The target is a phasin protein from Rhizobium: MTSLQMPLPFLQFSPFGAAVLAGTKFQAEFAGAALRYQIEGLSFLLDRIGKDVTFVGALTKPQAAREASDLINDFSAQMITDYARETSRIFAVAAKIADETAAIAHGEALRTIEDIAASSVAP

The starting design is a 75-residue minibinder: NAVLDAIDLLEEKIAEAKERLAKRKERVAKRKASGKDTPYDAETDEYLDKLDLILIKKLSNLLGQAKSIDEAANN

Predicted structure:
């Protein structure tokens, strides 16, 4: 039980204030995770397009007829490697988001338990 | 802080794209000065310049959004 003798700033730690703060933390953490997905997606996509443009440029040169097999093989190997690496990065980001979400939920559960315990003090 | 980490990553990726753009322009200038530039190389480098400018623009927009989210979270 919270004493009514506490100053107005104490009311900022009420269950309503705690719930608003918790929601803000989840929103910020989720937004940060979403930003990381966007950064990785944009960086990978444009890097792959750049490599594709470089490959096409190499094929339009007069010398390409003699080198076409090597150019295609190198491009294909790089493409397979890049997509495999990006798949691993996407799973790592997903795992990080899951861990961070669980940590926030755990911390909020512990804070709620502590608030209940503190509020049981008799007047 | 996930949003602050995203801001650092965005600034890093923007700087990398700007450096790549600058190095390509220097390489093109050297190639033209030596008389070795070809239409195929010029067209390829022009497309790569456009891609880096697009990436810089999109990452800069995300950086602005990330900073707004960070400011809102601290209020």

The site is a largely hydrophobic, helical surface. The binder's first helix lies against target A28, G32, L35 and I39, while its second runs along the target from K61, in a loop, past V53, L46 and L42 to A31. All structures and binding effects here come from computation, not from experiment. Each mutant is made from, and compared with, the best design so far, which we call the working design.

Against the target, the V3→L form is predicted to perform worse than the starting design. Binder V3, in the first helix, rests on target A28. Leucine is only one carbon larger, yet the mutant cannot be placed reliably on the target, which may mean its shape suits this spot poorly. Valine stays.

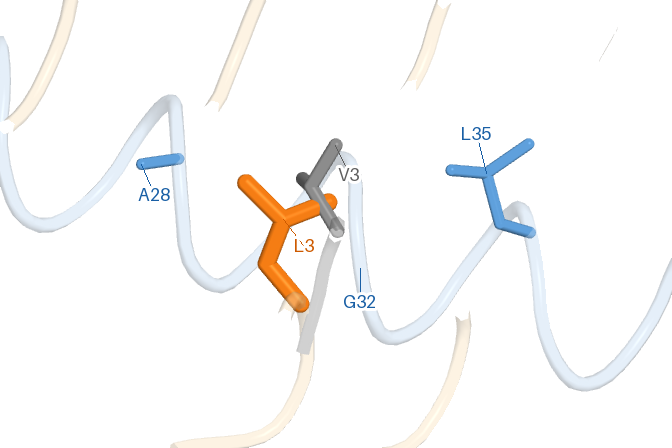
V3→L near target A28, G32 and L35, with the old side chain gray, the new one orange and target residues blue. Throughout, dashed lines are the polar contacts of just the one model drawn; the description keeps to bonds found in a majority of the models.

For this binder, L9→P/L10→E greatly hinders modelled binding. Both leucines lie against target I39, and without them no dependable complex emerges. Proline tends to break a helix, and glutamate brings charge to a hydrophobic contact, so either could be responsible. Neither is kept.

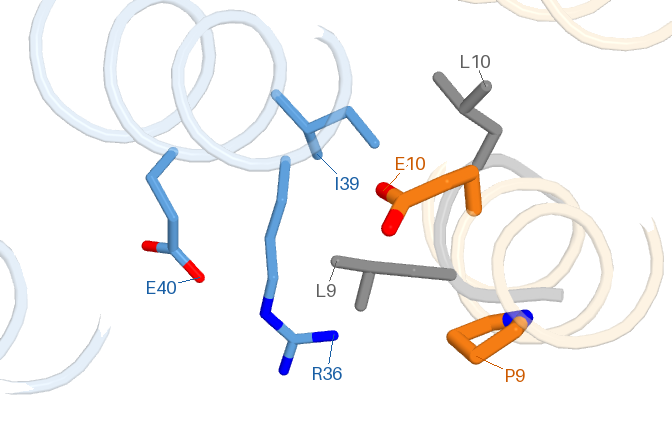
L9→P/L10→E laid onto the earlier design's pose, with target R36, I39 and E40.

Following L9→F/L62→K, the binder is expected to bind more weakly, and the pair is dropped. Binder L9 meets target I39, while L62, in the second helix, covers target L35 and Q38. The mutant's placement is uncertain. Burying a lysine is plausibly costly, but we cannot separate that from the added bulk of phenylalanine.

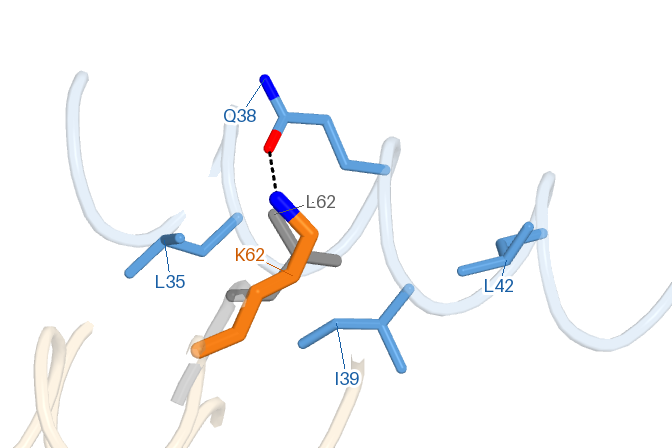
L62→K beside target L35, Q38, I39 and L42.

By the model's reckoning, the V3→W variant is a weaker binder than the working design. Valine's compact contact with target A28 gives way to a complex with no settled arrangement. The large indole ring may be hard to accommodate where the helices approach each other.

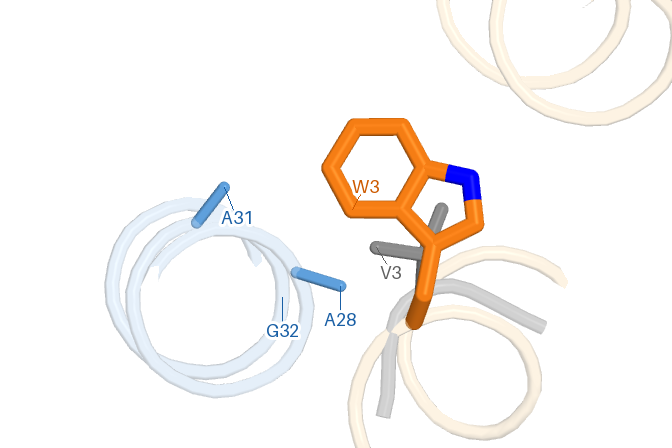
V3→W with target A28, A31 and G32.

For the V3→Y variant, predicted affinity falls relative to the working design. Again the binder has no clear position, so we cannot say what replaces the contact with target A28. Together with leucine and tryptophan, tyrosine suggests that extra hydrophobic bulk is unhelpful here. We still work from the starting sequence.

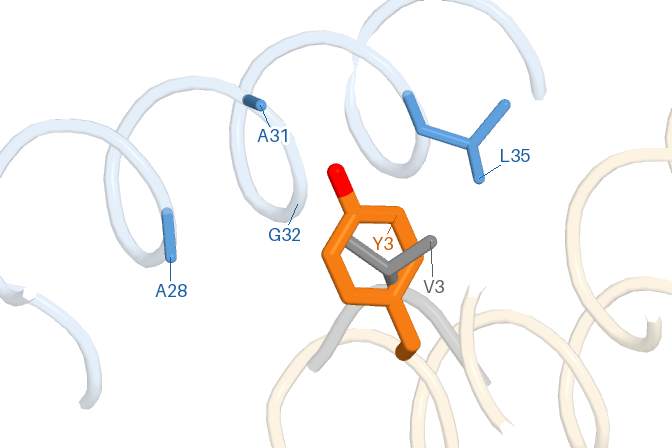
V3→Y with target A28, A31, G32 and L35.

Against the target, the N1→S/A2→M form performs better in the calculation and becomes the working design. Binder N1 has no lasting partner, and S1 only brushes target E29 and E100. Position 2 changes more: alanine rests on target G32 alone, whereas methionine also reaches E29, A33, K96 and E100 and makes a backbone hydrogen bond to E29. Binder L9 also gains target R36. The long, flexible methionine probably helps by spanning two helical stretches of the target, though neither mutation is tested alone.

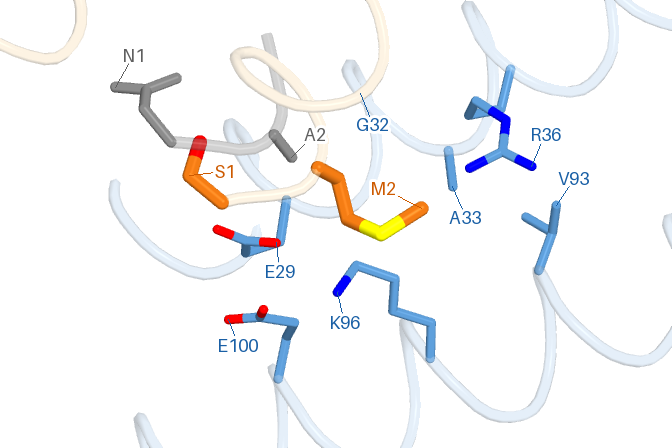
N1→S/A2→M among target E29, G32, A33, R36, K96 and E100.

For this binder, L48→D hinders predicted binding, so leucine is retained. From the second helix, L48 lies over target G50, whose lack of a side chain leaves room for a neighbor's. Aspartate holds no consistent contact, presumably because it is too short and polar to cover that patch.

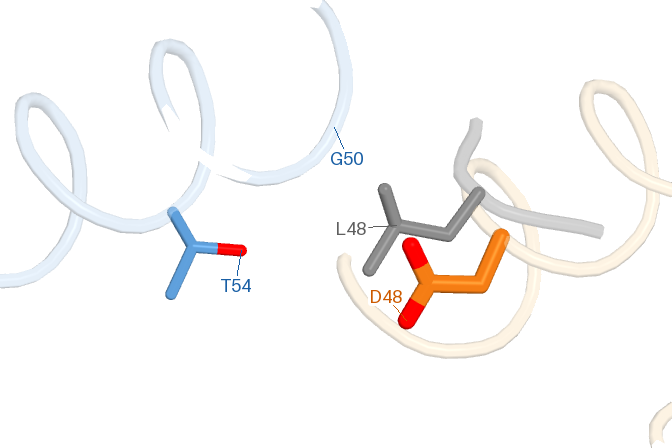
L48→D opposite target G50 and T54.

Following V3→H/Y47→I, the binder is computed to bind more strongly, and both mutations carry forward. By now binder V3 only grazes target A28 and G32, and histidine grazes just G32. In the second helix, Y47 contacts target I49 and V53, while isoleucine keeps only V53. These local losses do not explain the gain. Binder M2, however, adds contact with target R36 and a backbone hydrogen bond to E100, so the pair may let the binder settle differently.

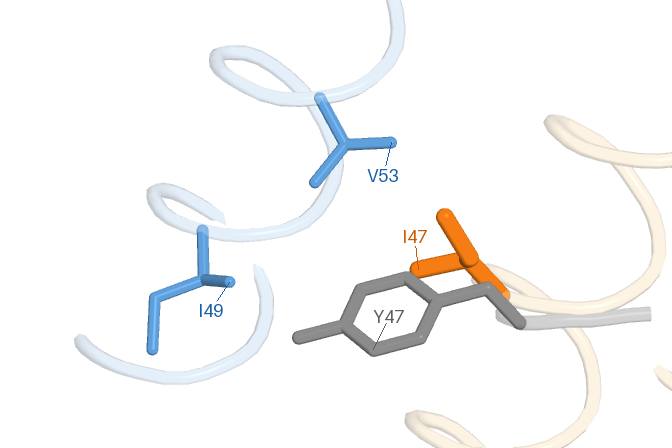
Y47→I beside target I49 and V53.

By the model's reckoning, K13→Q/I69→W is a far weaker binder than the working design. Binder K13 only skims target S43, whereas I69, late in the second helix, sits against target A31 and L35. The mutant yields no trustworthy complex. Crowding by tryptophan is a reasonable suspicion, but the glutamine may contribute, and both are discarded.

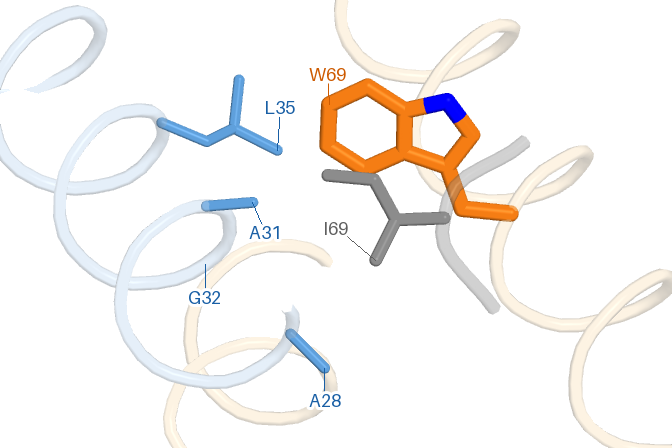
I69→W with target A28, A31, G32 and L35.

For the H3→T variant, computed affinity stays about level. Threonine lightly touches target A28 as well as G32, and binder M2 loses its backbone hydrogen bond to target E100 at no evident cost. Position 3 seems to contribute little with either of these polar residues. The working design keeps histidine.

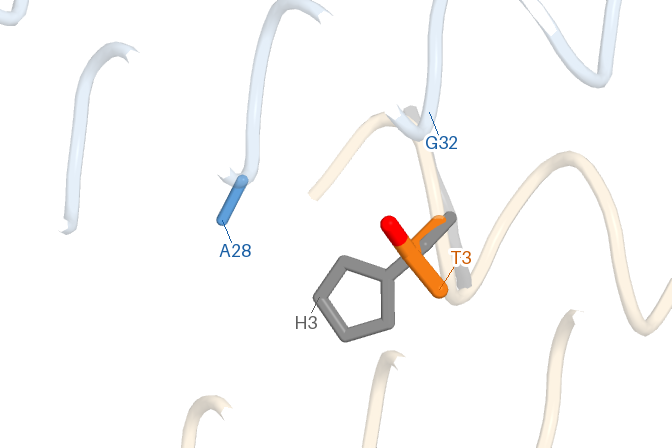
H3→T near target A28 and G32.

Against the target, the A66→K form is predicted to perform far worse than the working design. Binder A66, in the second helix, makes only glancing contact with target L35, yet with lysine there the complex is no longer well defined. A long, charged side chain probably fits badly beside this hydrophobic surface. Notice that a light contact does not make a position free to vary.

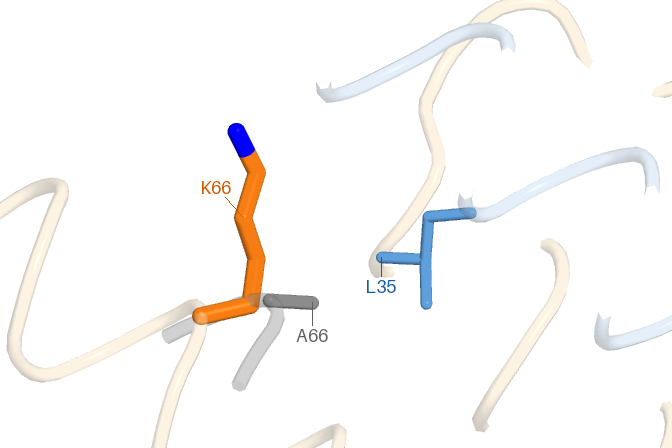
A66→K beside target L35.

For this binder, Y40→V helps modelled binding and is adopted. Early in the second helix, tyrosine leans on target K61 in the loop, whereas valine sits on target G57 in the helix. A compact side chain may nest more closely against the surface that glycine leaves open. The gain comes even though binder M2 loses its backbone hydrogen bond to target E100.

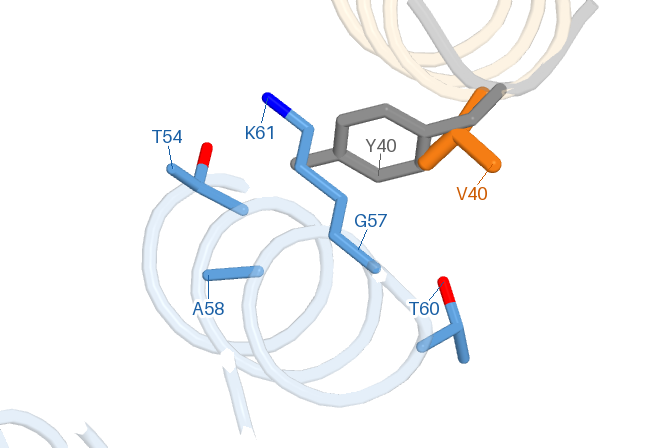
Y40→V with target T54, G57, A58, T60 and K61.

Following I54→F, the binder is expected to bind about as strongly as before. Isoleucine, in the second helix, scarcely reaches target L46, while phenylalanine makes full contact with it. The added hydrophobic contact brings no clear benefit, so I54 remains.

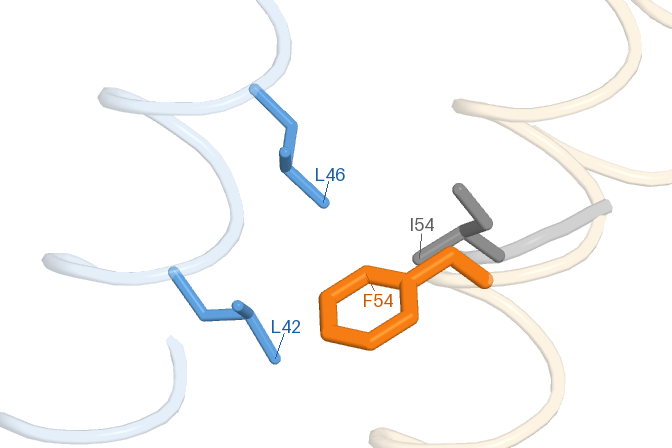
I54→F near target L42 and L46.

By the model's reckoning, the L10→A variant is a stronger binder than the working design, and replaces it. Alanine preserves leucine's contact with target I39. Meanwhile binder A6 gains contacts with target L35 and R36, and binder M2 recovers its backbone hydrogen bond to target E100. We can infer that trimming the side chain may let the first helix lie closer to the target.

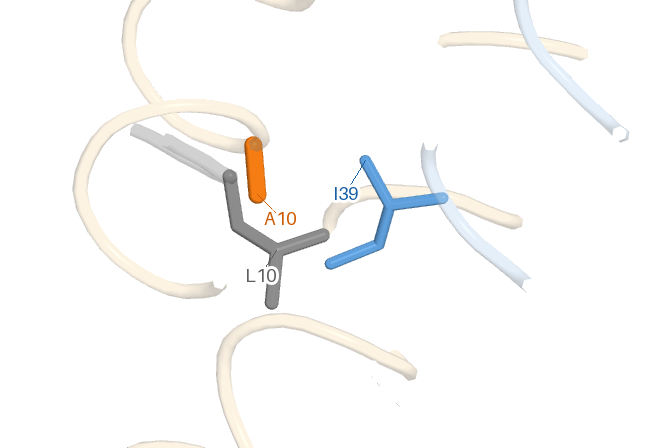
L10→A against target I39.

For the M2→Y/H3→Q variant, predicted affinity falls, and neither mutation is kept. Glutamine, like histidine, just brushes target G32. Tyrosine retains many of methionine's partners and hydrogen bonds to target E100 and the backbone of K96 and I97. It gives up packing against target R36 and K96, however, along with methionine's backbone hydrogen bonds to E29 and E100. Elsewhere, binder I69 gains target L35. A rigid ring may follow this surface less well than a flexible chain, although the paired change leaves the cause open.

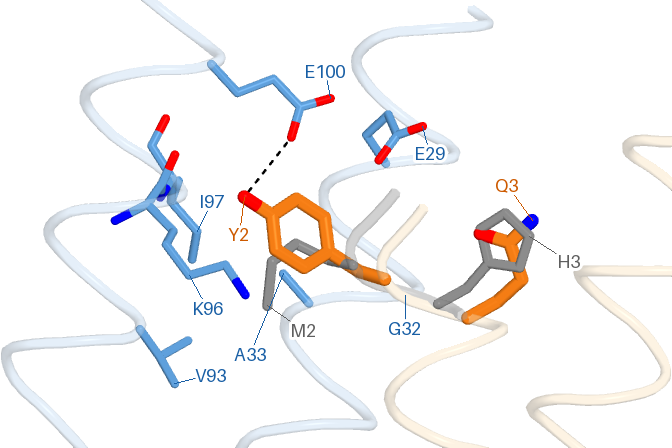
M2→Y/H3→Q among target E29, G32, A33, K96, I97 and E100.

Against the target, the K13→R form is computed to perform on a par with the working design. Both side chains reach from the first helix to target S43, and both put positive charge near target R89. The swap presumably leaves any repulsion in place, and lysine stays.

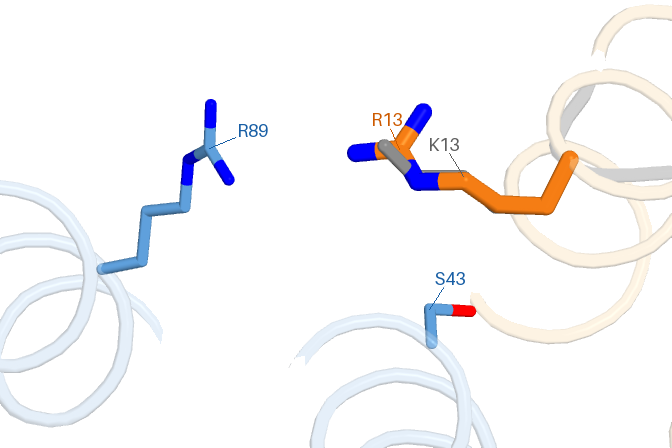
K13→R with target S43 and R89.

The best design overall carries N1→S/A2→M/V3→H/L10→A/Y40→V/Y47→I. It is predicted to bind far better than the start, with a confidently modelled interface.

Its sequence is: SMHLDAIDLAEEKIAEAKERLAKRKERVAKRKASGKDTPVDAETDEILDKLDLILIKKLSNLLGQAKSIDEAANN

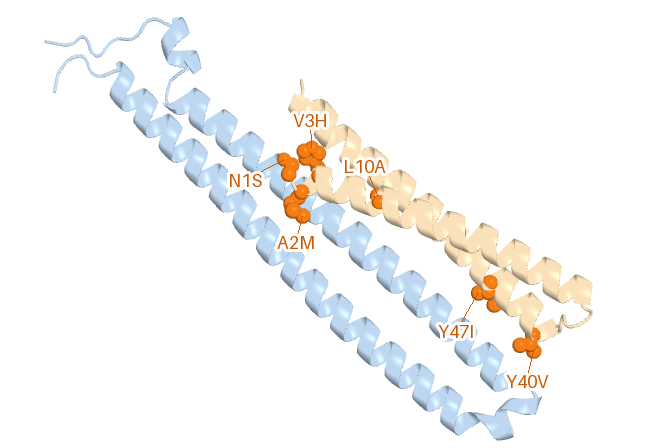
The final complex, with the target pale blue, the binder pale orange and the side chains that differ from the start as orange spheres.

For this target, the predictions favor a long hydrophobic face built from two helices. On the binder's second helix, I47, L48 and L51 cover target I49, G50 and V53, and binder L55 meets target L42 and L46. Binder L59 and L62 join L9 and A10 of the first helix around target I39, while binder Q65 and I69 meet target L35 and A31 respectively. Acidic residues complement the target's lysines toward either end, with salt bridges from binder D5 to target K96 and from binder D41 to target K61, though no mutant tests them.

The favored designs have a flexible methionine at binder position 2, reaching both the E29 to R36 and the K96 to E100 stretches of the target. Elsewhere they tend toward compact side chains: alanine at binder position 10 and valine at 40, each supported by a single mutation, and isoleucine at 47, supported only as part of a pair. Histidine and threonine serve about equally at position 3.

In the binder, the predictions argue against leucine, tryptophan or tyrosine at 3, at least in the starting background, and against aspartate at 48 or lysine at 66. Paired mutations also cast suspicion on tyrosine at 2, proline at 9, charge at 10 or 62, and tryptophan at 69. Overall, they favor intact helices whose aliphatic side chains fit closely, with added charge kept away from the hydrophobic contacts.